Edits to a minibinder against a DUF4440 domain-containing protein

The target is a DUF4440 domain-containing protein from Micromonosporaceae.

Target sequence: MNVDVYELHRAFVQAELRADAGALRKLLAEDFRSIGDQGYVLDKAQWIAKFADFAYTALDSSDVEVSAYDRAAVVRYVQRSRSVWQGQAMALTSRASQIWVAQPGGWRLAGLQFSSLPDQPA

Starting binder sequence: MRVLSREQAIQEVQELIQHGGLPANAPPSVDKEEAAEALRRYQSDDPDERETARRIAVRIARKLGRRVEE

Computed backbone of the complex, before any changes:
């Protein structure tokens, strides 16, 4: 594989930490979908639009596992985050996966899925 | 099927905000200002304010079809 999937993952994390809409537009596939912990689905425009008044203040990936295929890669990890919305801080932990696909012009994130970890502390 | 605790209702509000589109695409049954109020009260040092936050979060979760313990 000629792409560094860990670098793709890190670039996405940095784009989110910086609320960099331009970087996110370049990284996300046009048919990108996220699936939230409760099953809600967001498209590319909706995911980017949340950063208008939502901000990550910390975003940590642990237990990162990459499965690479000819034209796709899956990143599985645990996400620990701190964030702020309307002045109120939140902290969440989710198991997460990313699906990266090779497209003309570069690799794009096509899917991002979250699932709550059991027995989450209050 | 899953029955949520009252603390898990708070977590669901947080997940709805962070991963579920509430800031830009709130589900029709969810009041954005009510969710913000729950989070604000949950940050309080006053246990009565935190309990009010939990009651608000339970209401939101039930509007979303969740079962929450009493």
């Amino acid at each position: 594989m000629n792409v560094d999937v860990y670098e793709l993952h890190r670039a996405f994390v940095q784009a989110e930490l910086r609320a960099d809409a331009g970087a996110l537009r370049k990284l996300l596939a046009e048919d990108f979908r996220s699936i939230g912990d409760q099953g809600y689905v967001l498209d590319k425009a909706q995911w980017i639009a949340k950063f208008a008044d939502f901000a990550y203040t910390a975003l940590d990936s642990s237990d990162v596992e990459v499965s690479a295929y000819d034209r796709a890669a899956v990143v599985r990890y645990v996400q620990r985050s701190r964030s702020v919305w309307q002045g109120q801080a939140m902290a969440l932990t989710s198991r997460a996966s990313q699906i990266w696909v090779a497209q003309p012009g570069g690799w794009r994130l096509a899917g991002l899925q979250f699932s709550s970890l059991p027995d989450q502390p209050a | 099927m899953r029955v949520l605790s009252r603390e898990q209702a708070i977590q669901e509000v947080q997940e709805l905000i962070q991963h579920g589109g509430l800031p830009a695409n709130a589900p029709p049954s969810v009041d954005k200002e009510e969710a913000a109020e729950a989070l604000r009260r949950y940050q309080s040092d006053d246990p009565d304010e935190r309990e009010t936050a939990r009651r608000i979060a339970v209401r939101i979760a039930r509007k979303l079809g969740r079962r929450v313990e009493e």

Every structure and binding effect described here is computed, not measured.

1. The predicted affinity class for H19A is severely compromised. In the starting design, H19 on helix 1 hydrogen-bonds to target D37 and rests against target F114. Alanine can do neither job of that polar ring, and the variant cannot be placed on the target with confidence, which suggests that the histidine is an anchor. The starting design remains the parent.

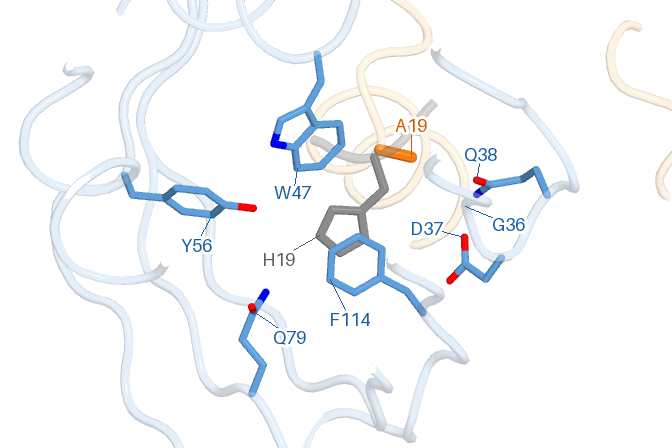
H19A is shown near target D37, W47, Y56 and F114, with the old side chain gray, the new one orange and target residues blue. The close-ups each come from a single predicted structure, whose polar contacts are dashed; the description keeps to bonds found in a majority of the models.

2. The E15Q and I17V variant's modelled engagement with the target intensifies. On helix 1, Q15 keeps the hydrogen bonds to target Q38 and S116 while removing a negative charge beside target D37. V17 meets the same hydrophobic patch as the isoleucine, target F54, W85 and M90. Relief of charge repulsion is a plausible reason, though neither edit is tested alone. This variant becomes the parent.

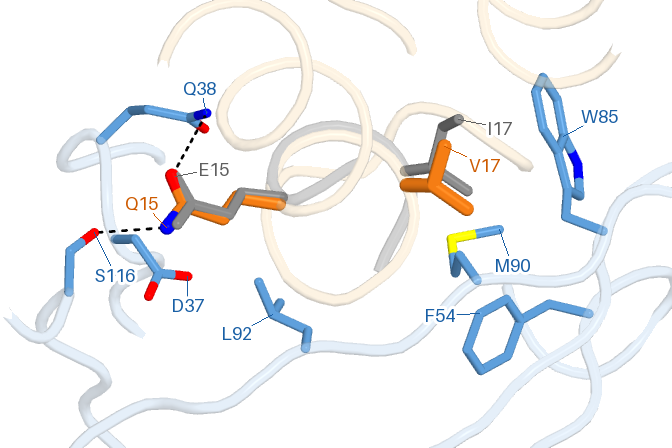
E15Q and I17V are shown with target D37, Q38, F54, W85, M90, L92 and S116.

3. Once N25T and R66T are introduced, the predicted interaction weakens sharply. The binder's loop residue N25 lies against target Q46, which the branched threonine hardly reaches. Binder position 66, also in a loop, gives up a marginal contact with target Q38. These small losses do not fully explain so large a drop, and neither edit is kept.

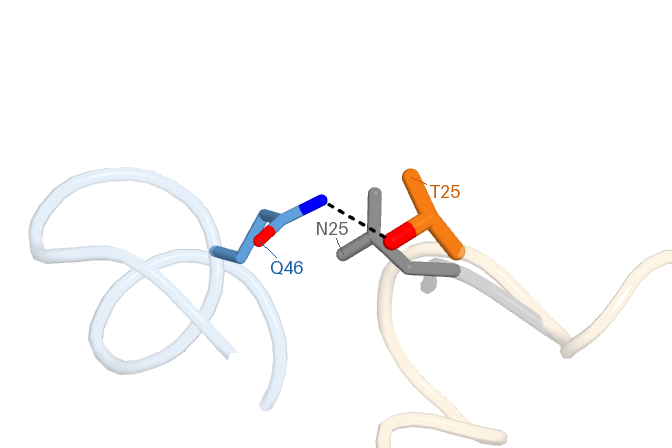
N25T is shown beside target Q46.

4. For the L16I and A24D variant, computed affinity falls relative to the parent. I16 on helix 1 still meets target Q38 and Y40, but D24 in the following loop loses the alanine's contact with target A49. Elsewhere, binder E12 loses its hydrogen bonds to target Q38, while binder K32 gains a salt bridge to target D53. A charge may suit the small nonpolar contact poorly, but the edits' effects cannot be separated here. The parent stays.

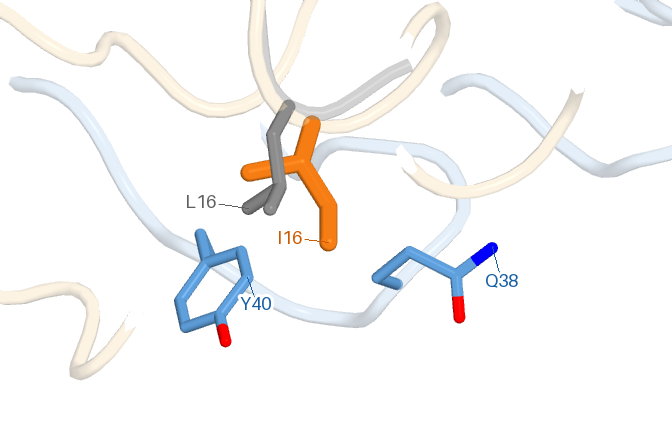
L16I is shown with target Q38 and Y40.

5. The predicted affinity class for Q43A with R54F is essentially unaltered. Q43 on helix 2 hydrogen-bonds to target Q88 and the backbone of target A89, whereas alanine only grazes Q88. Position 54 on helix 3 makes no lasting target contact in either form. The Q43 bonds appear dispensable, although a new salt bridge from binder K32 to target D53 may offset their loss. The edits are not carried forward.

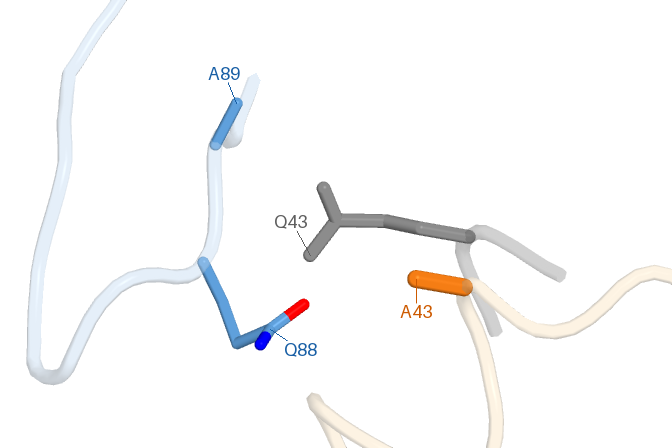
Q43A is shown with target Q88 and A89.

6. The L16F and R66K variant's engagement with the target is predicted to fade. F16 keeps the leucine's contact with target Y40 but loses the one with Q38, and K66, like the arginine, only brushes that glutamine. Binder Q43 also parts from target Q88. The rigid ring may fit less well than leucine, though the lysine could contribute. The parent is retained.

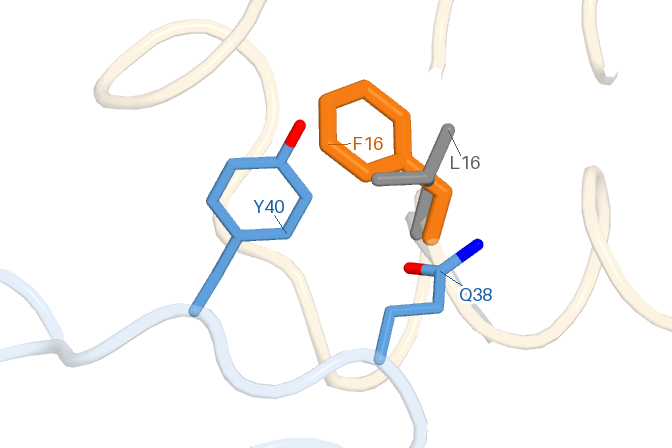
L16F is shown with target Q38 and Y40.

7. Once E12K and P23L are introduced, the modelled interaction weakens greatly. K12 on helix 1 trades hydrogen bonds to target Q38 for one to S116. L23 keeps the proline's contacts with target K50 and W85 and adds F54, but its loop neighbours A24 and N25 come away from target A49 and Q46. Proline may hold this loop in shape, although the charge reversal could also matter. Both edits are dropped.

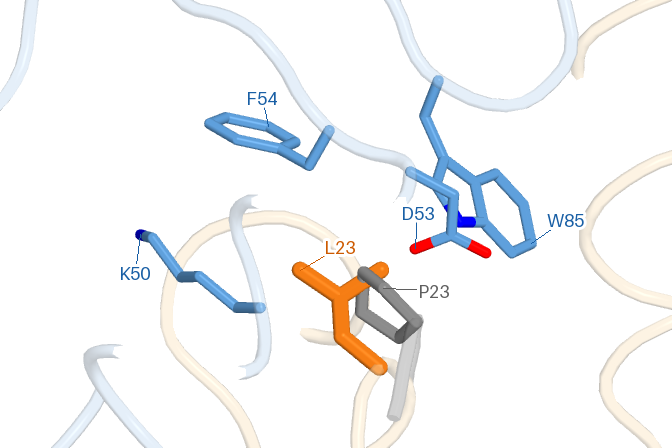
P23L is shown with target K50, D53, F54 and W85.

8. For the E12L variant, predicted affinity rises above the parent's. Leucine still lies against target Q38 but gives up the glutamate's hydrogen bonds to it. Binder R66 now bonds to both the side chain and the backbone of that glutamine. Removing the acid may free the arginine for this role, and leucine also suits a helix. This variant becomes the parent.

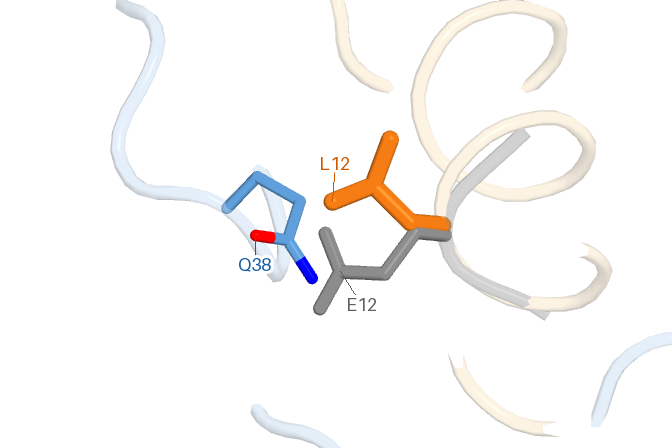
E12L is shown beside target Q38.

9. The computed affinity class for Q14L with Q15F is severely compromised. In the parent's helix 1, Q14 touches target M90, while Q15 sits against target D37 and L92 and hydrogen-bonds to Q38 and S116. The variant has no reliable bound arrangement to inspect. A bulky ring unable to make those bonds is a plausible cause, but Q14L is not ruled out. Neither edit is kept.

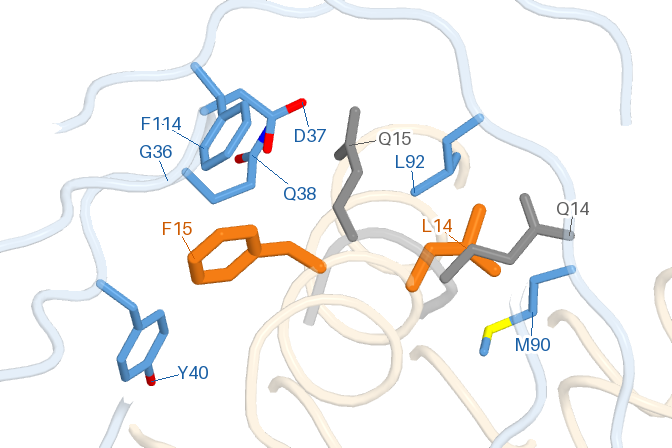
Q14L and Q15F are shown with target D37, Q38, M90, L92 and F114.

10. The G21I and R66L variant's predicted engagement fades markedly. In the loop after helix 1, I21 reaches target Y40 and L42, where glycine only skims L42, but binder A24 and N25 lose their target contacts. L66 cannot make the arginine's hydrogen bonds to target Q38. A distorted loop, the missing bonds or both may outweigh the added hydrophobic contact. The parent stays.

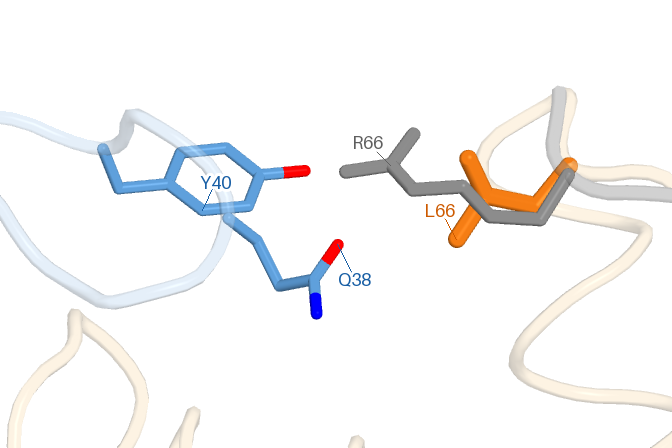
R66L is shown with target Q38 and Y40.

11. Once Q14R and A36V are introduced, the computed interaction strengthens. R14 lies along target M90, as the glutamine does. V36 on helix 2 keeps the alanine's contact with target W85 and extends to Q86, while binder Q43 loses its bond to the backbone of target A89. Fuller packing around the tryptophan may help, but neither edit is isolated. This variant becomes the parent.

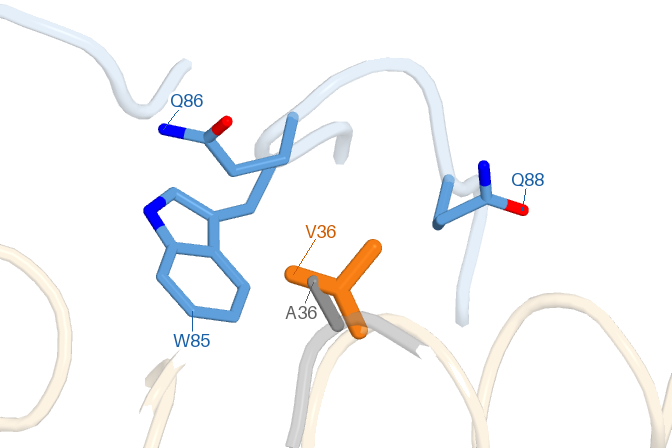
A36V is shown with target W85, Q86 and Q88.

12. For the Q18F and L64I variant, predicted affinity falls far below the parent's. Q18 on helix 1 hydrogen-bonds to target S81 and S83. Phenylalanine loses those bonds and shifts from target F54 toward M90 and A91, and binder V17 and L22 lose touch with target W85. Position 64 on helix 3 stays at the fringe of target Y40, so the contacts point to Q18F without proving it responsible. Both edits are dropped.

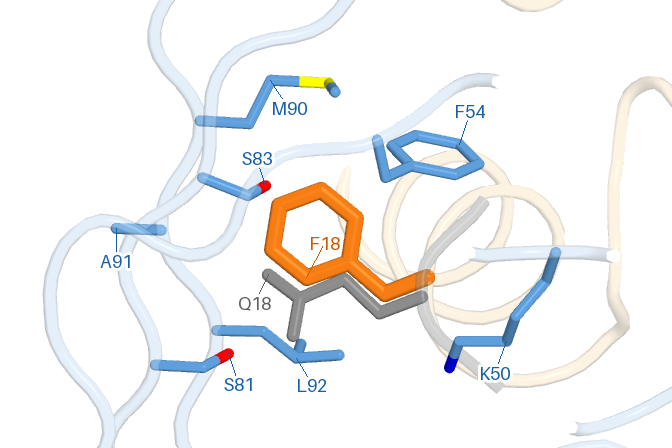
Q18F is shown with target F54, S81, S83, M90, A91 and L92.

13. The predicted affinity class for A24D alone is severely compromised. The binder loop loses its contact with target A49, and the aspartate finds no stable partner. A carboxylate is costly to strip of water and probably cannot sit where the methyl group does. This suggests that A24D also contributes to the decline in variant 4, although the parent differs. The edit is not kept.

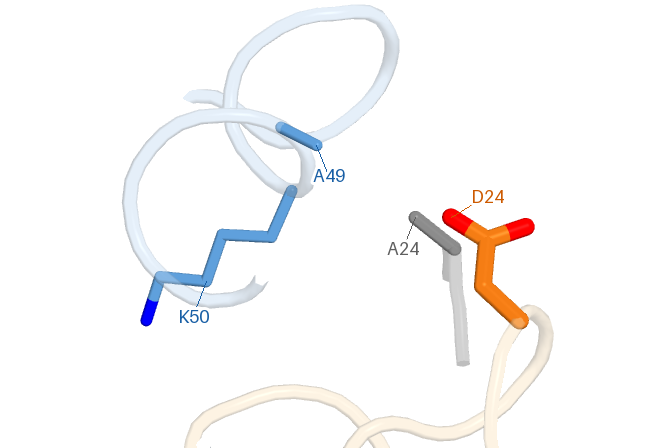
A24D is shown with target A49 and K50.

14. The R14M variant's modelled engagement remains about steady. Methionine lies against target M90 just as arginine does, and binder Q43 regains its bond to the backbone of target A89. A positive charge therefore seems unnecessary at binder position 14, where a long, flexible side chain may be enough. The parent keeps R14.

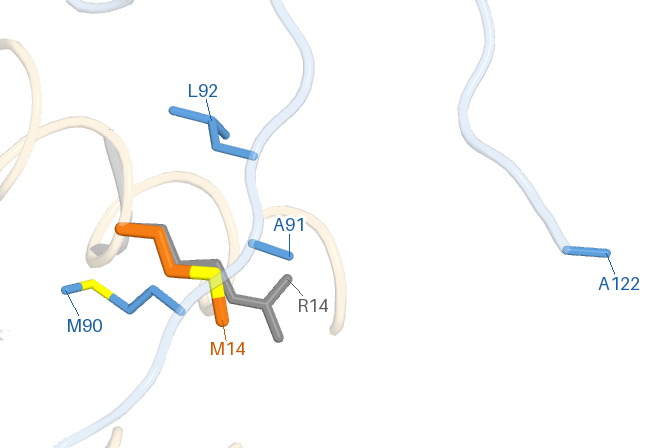
R14M is shown with target M90, A91, L92 and A122.

15. Once R66W is introduced, the predicted interaction weakens. Tryptophan rests against target Q38 but does not reproduce the arginine's hydrogen bond to it. With no other contact changing, this amide appears better served by a flexible hydrogen-bond donor than by an aromatic surface. The parent keeps R66.

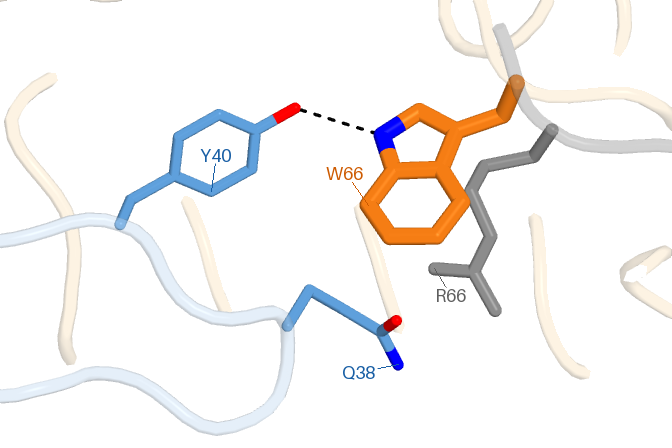
R66W is shown with target Q38 and Y40.

16. For the Q15R and Q18E variant, computed affinity falls steeply relative to the parent. R15 forms a salt bridge with target D37 and bonds to target S94 and the T93 backbone, abandoning the hydrogen bonds to Q38 and S116. E18 keeps the bond to target S81 and exchanges S83 for Y56 and Q79. These favorable-looking contacts do not explain the result, though the cost of burying charges might. Neither edit is kept.

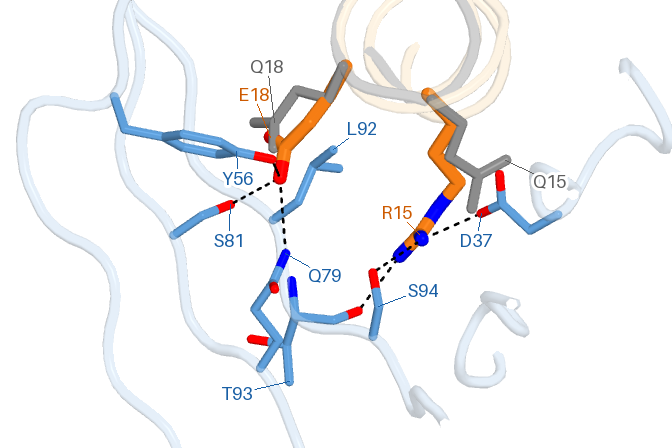
Q15R and Q18E are shown with target D37, Y56, Q79, S81, T93 and S94.

17. The predicted affinity class for L16Q with Q43W is severely compromised. In the parent, L16 sits against target Q38 and Y40, and Q43 hydrogen-bonds to target Q88. The variant yields no trustworthy model of the complex. A polar amide may be a poor substitute for leucine beside the tyrosine, or tryptophan may crowd the target loop around Q88. The parent stays.

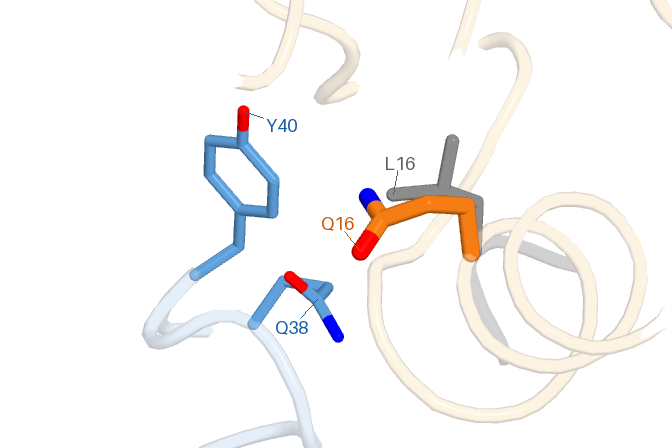
L16Q is shown with target Q38 and Y40.

The best design overall is variant 11, which carries E12L, Q14R, E15Q, I17V and A36V. It is predicted to bind far better than the starting design, and its interface is modelled with confidence.

Final binder sequence: MRVLSREQAIQLVRQLVQHGGLPANAPPSVDKEEAVEALRRYQSDDPDERETARRIAVRIARKLGRRVEE

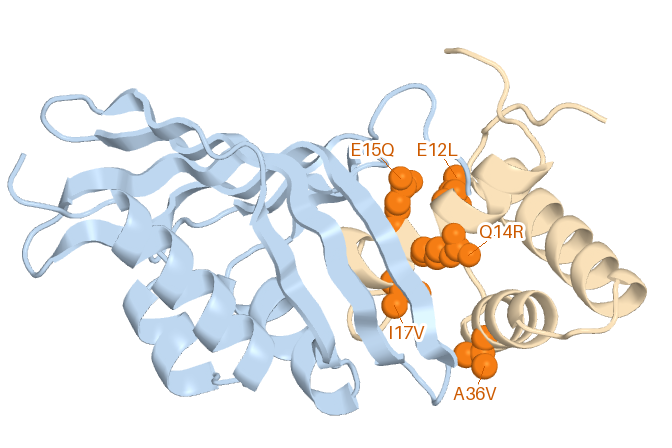
The final complex is shown with the target pale blue, the binder pale orange and the side chains that differ from the start as orange spheres.

The predictions favor a binder whose first helix presents a polar core of Q15, Q18 and H19. Q15 bonds to target Q38 and S116, Q18 to target S81 and S83, and H19 to target D37. The evidence for histidine is the most direct, because it is replaced alone. Charged or aromatic side chains at binder positions 15 and 18 fare worse than glutamine, though always in paired edits.

Around that core, the models favor moderately sized hydrophobic side chains. Binder L12 and L16 cover target Q38, with L16 also meeting Y40. Binder V17, L22, P23, V36 and L39 gather around target W85, and V17 also reaches F54 and M90. The loop after helix 1 does best with its original G21, P23, A24 and N25, and aspartate at position 24 is the clearest thing to avoid there. At binder position 66, arginine bonding to target Q38 is preferred to tryptophan.

Binder position 14 accepts arginine or methionine, and position 43 appears to tolerate alanine, so these offer some freedom. Extra contacts alone are a poor guide: the predictions favor designs that preserve the polar core and keep the binder loop seated against target Q46 and A49.